An exposed valine, midway along a helix that mixes hydrophobic and acidic side chains, marked the centre of the site on the target, an acyl carrier protein from Bacteroidota. A nanobody directed at this surface was varied by a script, each candidate being built on the current lead and compared with it. All structures and outcomes described here were computed, and none was measured in an assay.

Target sequence: MKNQEIIEKINGFLVEEFEVDADKITPEANLKETLGLDSLDYVDLVVVIESNFGFKVKGEDFVGIVNFQDFYNYILSKVGEKQEVK

Starting nanobody sequence: DVQLVESGGGLVQPGGSLRLSCAASGFTFSPRAMGWFRQAPGKEREFIGAILTRTGKTYYAVSEKGRFTISRDNSKNTLYLQMNSLRPEDTAVYYCAAYTGYEDGGPVILEYYWGQGTLVTVSS

This is the structural model for those sequences.
């Protein structure tokens, strides 16, 4: 799966699961503010990630994720690790 | 103290079914989500699916297409995994997990609580 396809998949399920306008999802936008997440809603996002990509999210993984570019980079790195390990 | 206790594992023939249970106790606050993982010999622990506590919405690994069903009995605080059409490749230790998070004056820290696991062996 190519990087752009992964980003499109991410944006698709973010729009669907969090009912956010697609045009508000930009690389520079704040993830938490744009999705309307409080501290407990991150668990919902974790479950959606694990469901869609099949890797386990570790407890510390979200600490450094602020905007959507950070989030994409995280997912792309994890998906790339699974493909390379093959 | 928080405890998750899985049960229902055992030996089953290919094509058979099992229902796993996970009894949860000792939580001060209800977990945000509960789910099932499994670990086959020599492999990493693998997500199977989860249910969100507030909405009851279920999510399954993309690789799991229709053979497994997660449900929860709120009156008994028990999570279930119904497994059908079992195959030898499903042989693993199955773990119940509780997804929690807490704020300690900084970023939210995601924590998992794990049970001890229940062994499922699928063999002729």
């Amino acid at each position: 799966m190519k990087n752009q396809e992964i980003i499109e998949k991410i944006n698709g399920f973010l729009v669907e699961e969090f009912e956010v306008d697609a045009d508000k999802i930009t690389p520079e936008a704040n993830l938490k503010e744009t999705l309307g997440l409080d501290s407990l809603d991150y668990v919902d996002l974790v479950v959606v990630i694990e469901s869609n990509f099949g890797f386990k999210v570790k407890g510390e993984d979200f600490v450094g994720i602020v905007n959507f570019q950070d989030f994409y980079n995280y997912i792309l790195s994890k998906v790339g690790e699974k493909q390379e390990v093959k | 103290d928080v405890q998750l206790v899985e049960s229902g594992g055992g030996l089953v023939q290919p094509g058979g079914s099992l229902r796993l249970s996970c009894a949860a106790s000792g939580f001060t606050f209800s977990p945000r989500a509960m789910g099932w993982f499994r670990q086959a010999p020599g492999k990493e622990r693998e997500f199977i699916g989860a249910i969100l506590t507030r909405t009851g919405k279920t999510y399954y690994a993309v690789s799991e297409k229709g053979r497994f069903t997660i449900s929860r009995d709120n009156s008994k605080n028990t999570l279930y995994l119904q497994m059908n059409s079992l195959r030898p490749e499903d042989t693993a230790v199955y773990y119940c997990a509780a997804y929690t998070g807490y704020e300690d004056g900084g970023p939210v820290i995601l924590e998992y609580y794990w049970g001890q696991g229940t062994l499922v062996t699928v063999s002729s």

Residues were numbered sequentially along each chain, not by an antibody scheme. In the starting model the central valine, Val47, was covered by the binder's Ala50, Leu52 and Tyr59 from CDR2 and Tyr99 from CDR3. Around this patch, binder Arg32 and Lys57 paired with target carboxylates, while the framework residues Phe37 and Trp114 lay against the target's Lys56.

The first candidate carried Y112T in CDR3, and predicted affinity rose. The tyrosine had hydrogen-bonded to target Glu50 and the backbone of Val57, while resting against Lys56 and Val57. Threonine kept only the contact with Lys56 and added a hydrogen bond to it. Nearby, binder Leu110 moved from target Val46 to Tyr42 and Phe62, suggesting that the smaller residue let the loop settle against these aromatic rings. This candidate became the current lead.

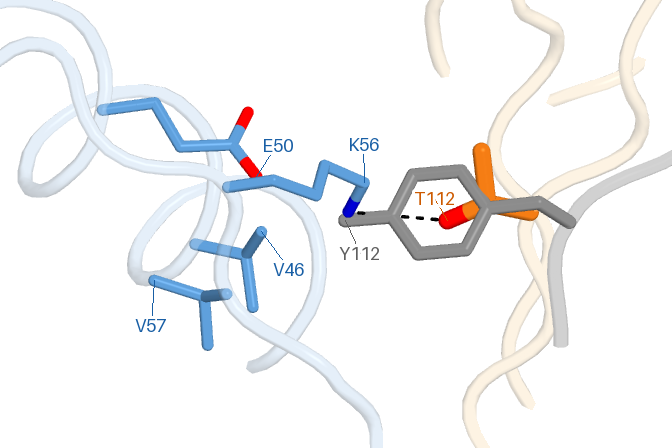
Y112T is shown with the old side chain in gray, the new one in orange, and target Val46, Glu50, Lys56 and Val57 in blue. The close-ups each come from a single predicted structure, whose polar contacts are dashed; the discussion ignores those that don't recur across predictions.

R32Y+L110M left predicted affinity about the same, and was not adopted. In CDR1, tyrosine preserved the arginine's packing against target Leu40 and Val43 but lost its salt bridge to Asp44. In CDR3, methionine stayed on target Gly59 and exchanged Tyr42 and Phe62 for Val43, Val46 and Lys58. Binder Glu103 also lost its salt bridge to target Lys32. Either both mutations were tolerated or their effects cancelled.

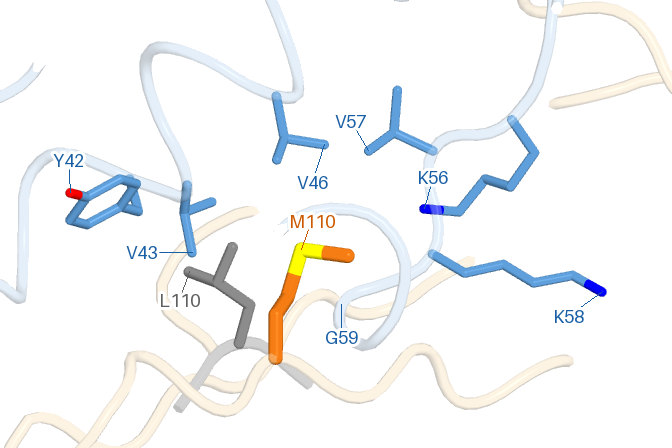
L110M is shown among target residues including Tyr42, Val43, Val46, Lys58 and Gly59.

With A33M+T100V, the nanobody was far less likely to bind, by the model. Binder Ala33 in CDR1 had only grazed target Val43 and Val47, and binder Thr100 in CDR3 had only grazed Val43. The candidate could not be placed reliably on the target. Methionine may have been too long for the space, or the threonine hydroxyl may have supported the loop.

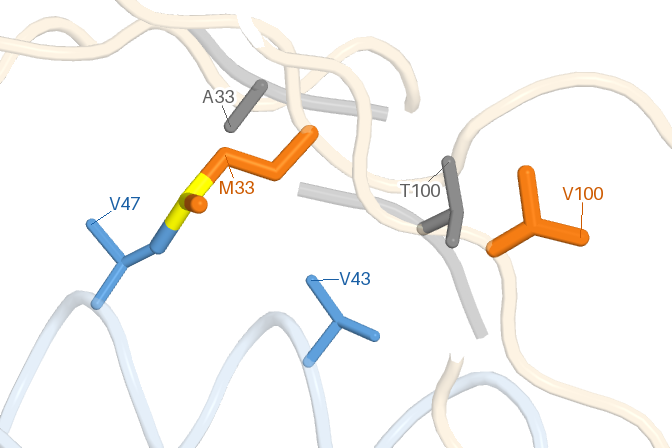
A33M+T100V is shown beside target Val43 and Val47.

Predicted affinity fell sharply with R54D+Y99I. Binder Arg54 in CDR2 had made no lasting contact, whereas Tyr99 had spread across target Val43, Val46 and Val47 and hydrogen-bonded to Glu50. No dependable complex emerged. Isoleucine offered neither the broad ring nor the hydroxyl, which made Y99I the more plausible cause.

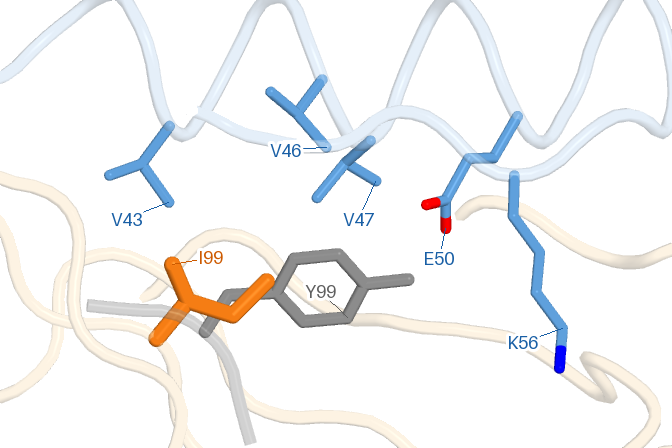
Y99I is shown with target Val43, Val46, Val47, Glu50 and Lys56.

R54D+V108I raised predicted affinity, and both mutations entered the current lead. Binder Asp54, like the arginine, had no stable partner, and Ile108 in CDR3 touched target Ser39 and Tyr42 as valine had. The extra carbon may have improved that fit, but the unchanged contacts could not assign the gain to either mutation. The tolerance of R54D here also pointed to Y99I as the source of the preceding loss.

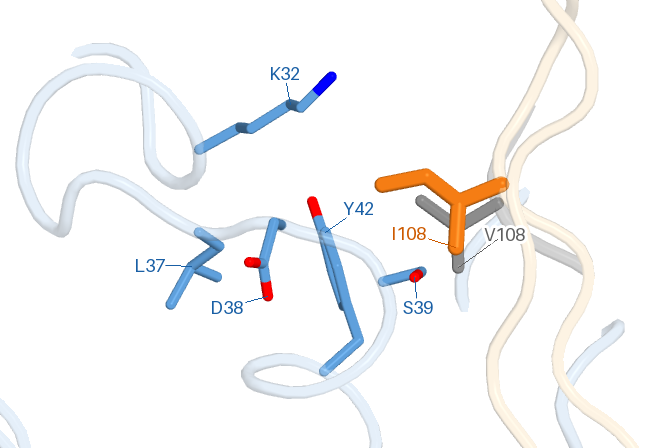
V108I is shown near target Lys32, Leu37, Asp38, Ser39 and Tyr42.

The CDR3 pair Y99W+G101T brought a large fall in predicted affinity. Binder Tyr99 had covered the valine patch, and Gly101 had lain just within reach of target Ser39, Leu40 and Val43. With both enlarged, the model found no convincing arrangement. Crowding against the helix was one possibility, and loss of the backbone freedom peculiar to glycine was another.

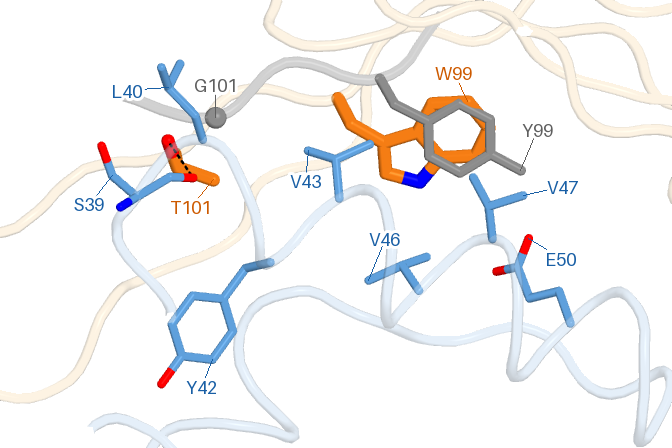
Y99W+G101T is shown against target residues including Ser39, Leu40, Val43, Val47 and Glu50.

Y102N, also in CDR3, made binding less likely, by the model. Asparagine formed a hydrogen bond to target Ser39, which the tyrosine had hardly reached, but binder Ile108 lost its contact with that serine and Glu103 its bridge to target Lys32. New contacts from binder Arg32 to target Asp41 and binder Leu110 to target Val43 did not compensate. An exposed hydrogen bond competes with water, and this one may have been worth less than the packing it disturbed.

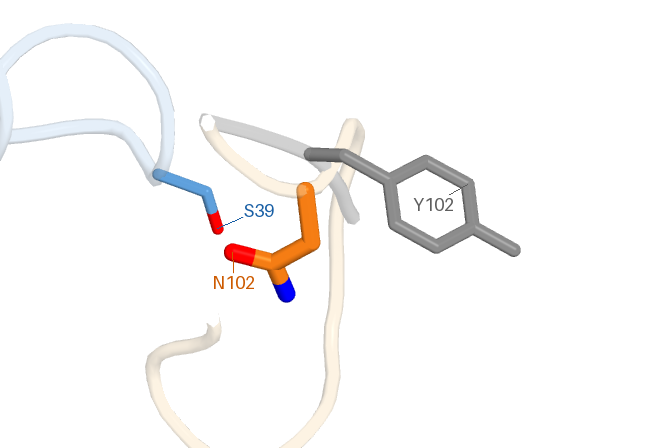
Y102N is shown next to target Ser39.

I108V+T112Y restored two starting residues, and predicted affinity dropped steeply. Binder Val108 held target Tyr42 but no longer Ser39. Binder Tyr112 recovered its hydrogen bonds to target Glu50 and Val57, while Leu110 left the target's Tyr42 and Phe62 for Val46. This reversed the shift seen with Y112T, although the two mutations could not be weighed separately here.

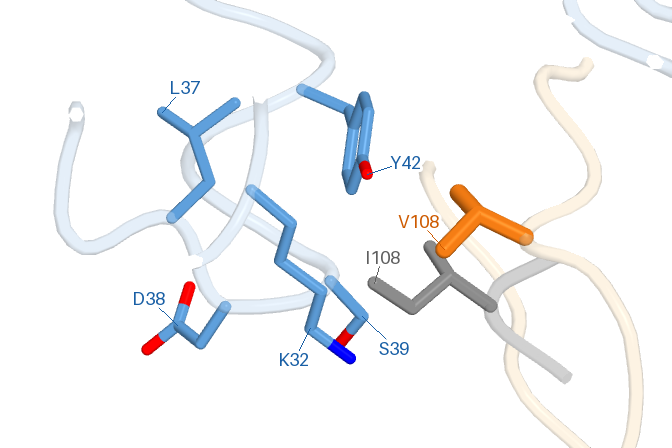
I108V is shown with target Lys32, Leu37, Asp38, Ser39 and Tyr42.

The model judged K57Y+Y102L much less likely to bind. Binder Lys57 in CDR2 had formed a salt bridge with target Glu17, while binder Tyr102 had only brushed target Ser39. The candidate had no well-defined position on the target. A neutral tyrosine could not replace the charge pair, a likely cost, but the earlier loss with Y102N meant that removing that ring might also have mattered.

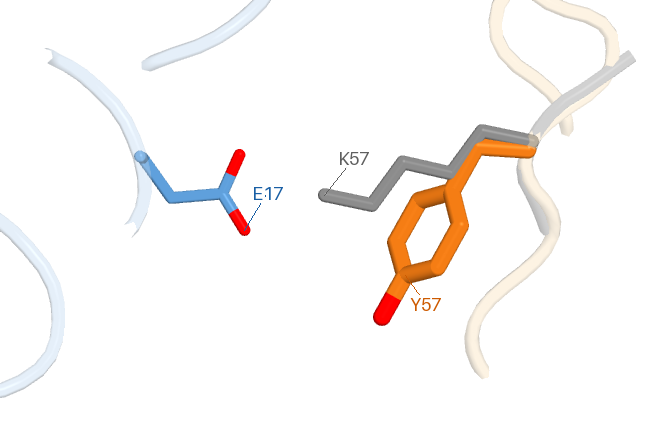
K57Y is shown beside target Glu17, with the variant superimposed on the earlier design's pose.

For Y99W+G101N, predicted affinity fell far below that of the current lead. The tyrosine's contacts with the target valines and Glu50 gave way to an uncertain placement. Asparagine adopts glycine-like backbone angles more readily than threonine does, yet the result matched Y99W+G101T. That cast suspicion on the shared tryptophan without clearing either replacement of binder Gly101.

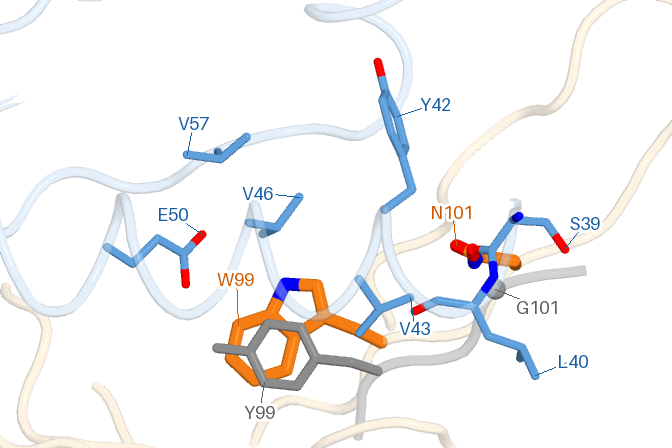
Y99W+G101N is shown among target residues including Ser39, Leu40, Val43, Val46 and Glu50.

R32M alone lowered predicted affinity greatly. The arginine had laid its aliphatic stem on target Leu40 and Val43 and paired its charged tip with Asp44, and with methionine no reliable complex formed. Charge was unlikely to be the whole explanation, since tyrosine had been tolerated here alongside L110M. The position may have favored a large side chain with a flat, hydrogen-bonding end, which arginine and tyrosine share.

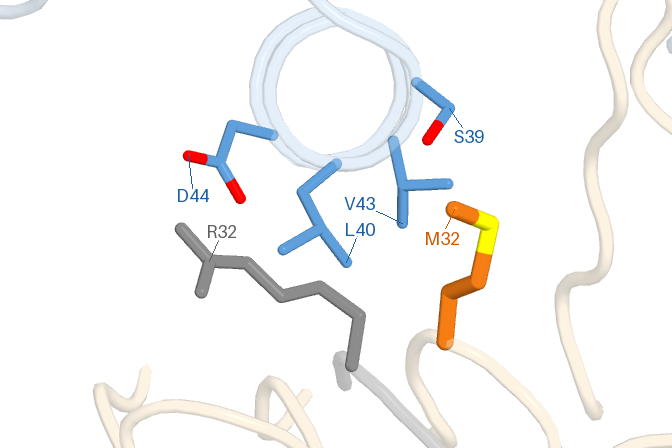
R32M is shown facing target Ser39, Leu40, Val43 and Asp44.

Y99W+L110E was far less likely to bind, according to the model. Binder Tyr99 had occupied the valine patch, and Leu110 had rested on target Tyr42, Gly59 and Phe62; the new contacts could not be resolved. A carboxylate would be costly to bury on that nonpolar surface, particularly on an acidic protein. Tryptophan at binder position 99 had now accompanied three large losses, though never as the sole mutation.

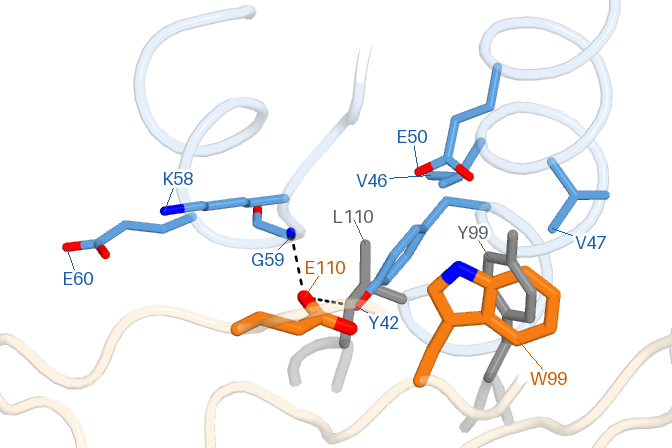
Y99W+L110E is shown with target residues including Tyr42, Val46, Val47, Glu50 and Gly59.

In CDR1, R32M+A33F caused a steep decline in predicted affinity. The arginine's bridge to target Asp44 was removed, a ring replaced the small methyl group near Val43 and Val47, and the model settled on no binding mode. Because R32M had been as damaging by itself, little could be inferred about the phenylalanine.

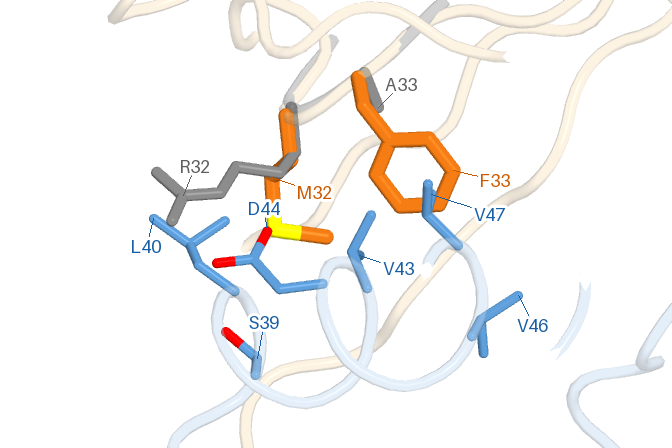
R32M+A33F is shown overlaid on the earlier design's pose, near target residues including Leu40, Val43, Asp44 and Val47.

At the same positions, R32S+A33Y made modelled binding much less likely. No trustworthy interface was available to inspect. Serine was presumably too short to span target Leu40, Val43 and Asp44 as arginine had, and tyrosine may have crowded the helix where alanine had fitted.

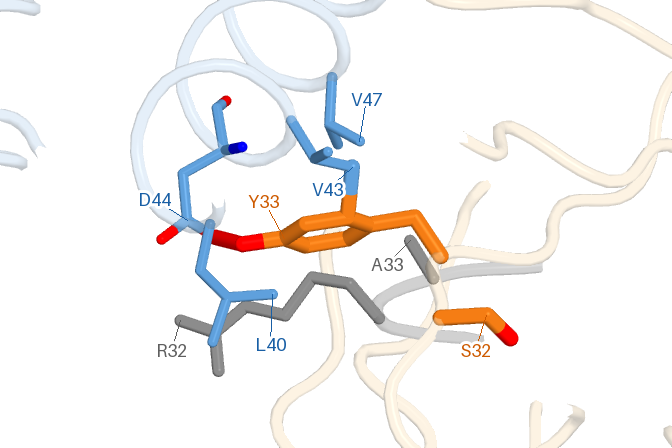
R32S+A33Y is shown beside target Leu40, Val43, Asp44 and Val47.

Predicted affinity fell heavily with the single CDR2 mutation A50W. The alanine's methyl group had sat directly against target Val47, at the centre of the interface, and the tryptophan variant could not be positioned with any certainty. The simplest reading was steric: an indole in a space sized for a methyl group would hold the surfaces apart.

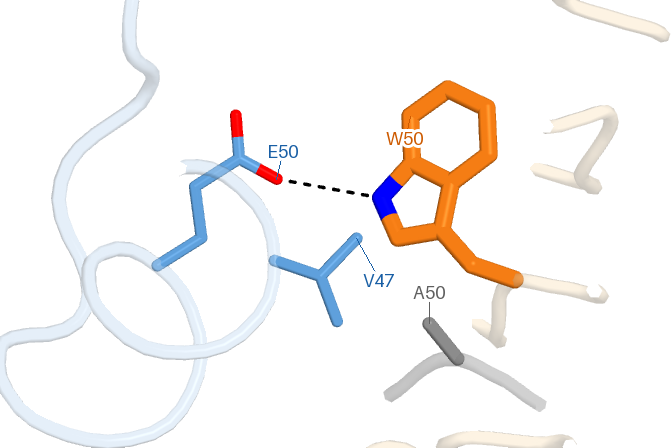
A50W is shown opposite target Val47 and Glu50.

T55S+P107E was more likely to bind, by the model, and became the current lead. Neither binder position, 55 in CDR2 or 107 in CDR3, engaged the target consistently before or after. The only change at the interface was loss of the salt bridge from binder Glu103 to target Lys32, which therefore seemed dispensable. The contacts did not explain the gain, though removing a proline could have altered the loop's shape.

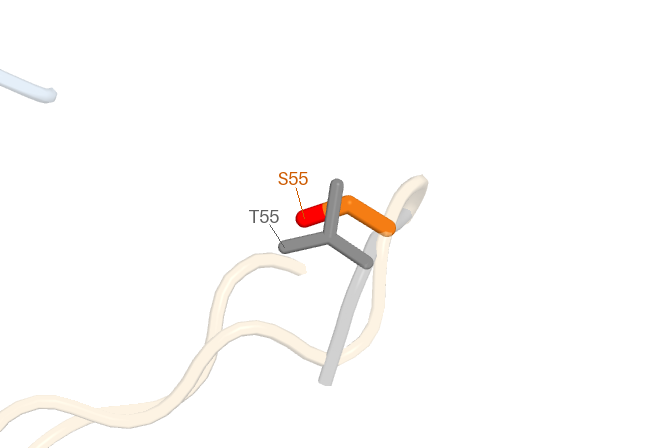
T55S is shown with no target residue near enough to be drawn.

T112Y, made on this new lead, produced a large drop in predicted affinity. Tyrosine gave up the threonine's hydrogen bond to target Lys56 and regained those to Glu50 and the Val57 backbone, and binder Arg32 added a bridge to target Asp41. Once more, however, binder Leu110 lost target Tyr42 and Phe62. This single mutation isolated the preference for threonine and suggested that the leucine's packing, with the Lys56 bond, outweighed the added polar contacts.

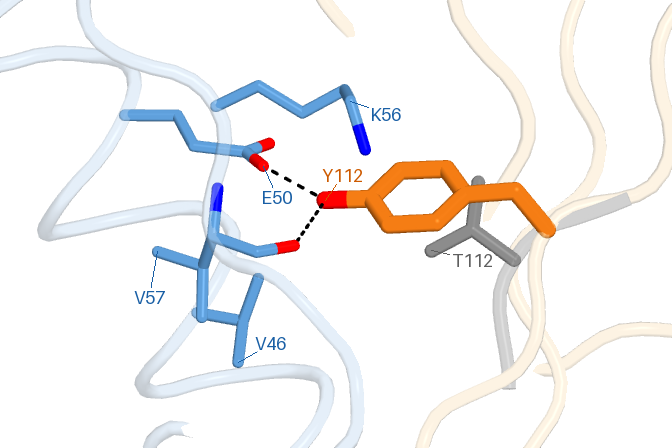
T112Y is shown with target Val46, Glu50, Lys56 and Val57.

With A33V+E103D, predicted affinity fell markedly. Binder Val33 pressed against target Val43 and Val47, and binder Asp103 bridged to target Lys32 while touching Ser39 and Tyr42. Binder Arg32 gained bonds to target Asp41 and the Leu40 backbone. Meanwhile, binder Ile108 traded target Ser39 for Phe62, and binder Leu110 lost both Tyr42 and Phe62 of the target. Displacement of that leucine again offered a plausible explanation, although neither mutation could be singled out.

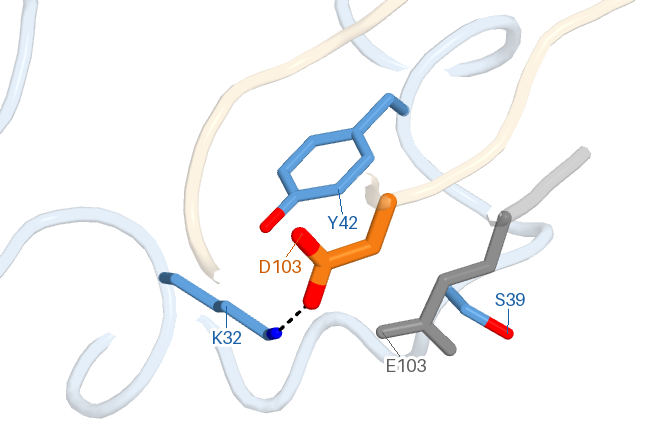
E103D is shown near target Lys32, Ser39 and Tyr42.

The best design overall carried R54D+T55S+P107E+V108I+Y112T. Its predicted affinity was far above that of the starting nanobody, and its interface was modelled with confidence.

Final nanobody sequence: DVQLVESGGGLVQPGGSLRLSCAASGFTFSPRAMGWFRQAPGKEREFIGAILTDSGKTYYAVSEKGRFTISRDNSKNTLYLQMNSLRPEDTAVYYCAAYTGYEDGGEIILETYWGQGTLVTVSS

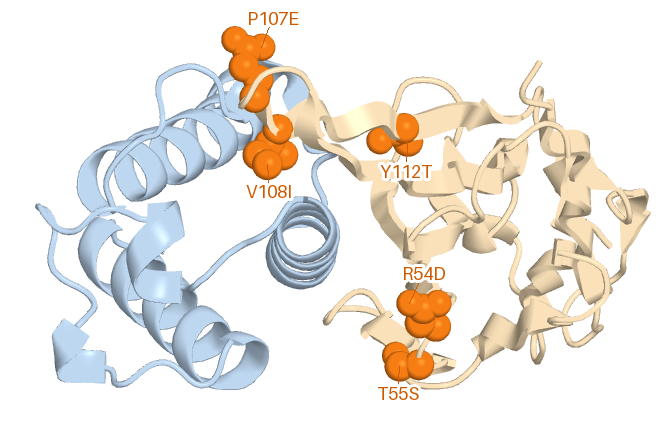
The final complex is shown with the target in pale blue, the binder in pale orange, and side chains that differ from the start as orange spheres.

Taken together, the predictions favored a binder that covered the target's valines closely and met the surrounding carboxylates with polar groups. Binder Tyr99 did both, with its ring on target Val43, Val46 and Val47 and its hydroxyl at Glu50. Binder Arg32 combined packing with a bridge to target Asp44, and binder Lys57 and Tyr59 engaged target Glu17. A small side chain was preferred at binder position 50, and probably at 33 and 101, which were changed only in combination.

Further along CDR3, the predictions favored keeping Tyr102, placing aliphatic residues at 108 and 110 against the target's Tyr42 and Phe62 surface, and using threonine at 112 beside target Lys56. They disfavored added bulk over the central helix, methionine at binder position 32, and every combination that replaced Tyr99. Extra hydrogen bonds and salt bridges did not raise predicted affinity when they came at the expense of CDR3 packing.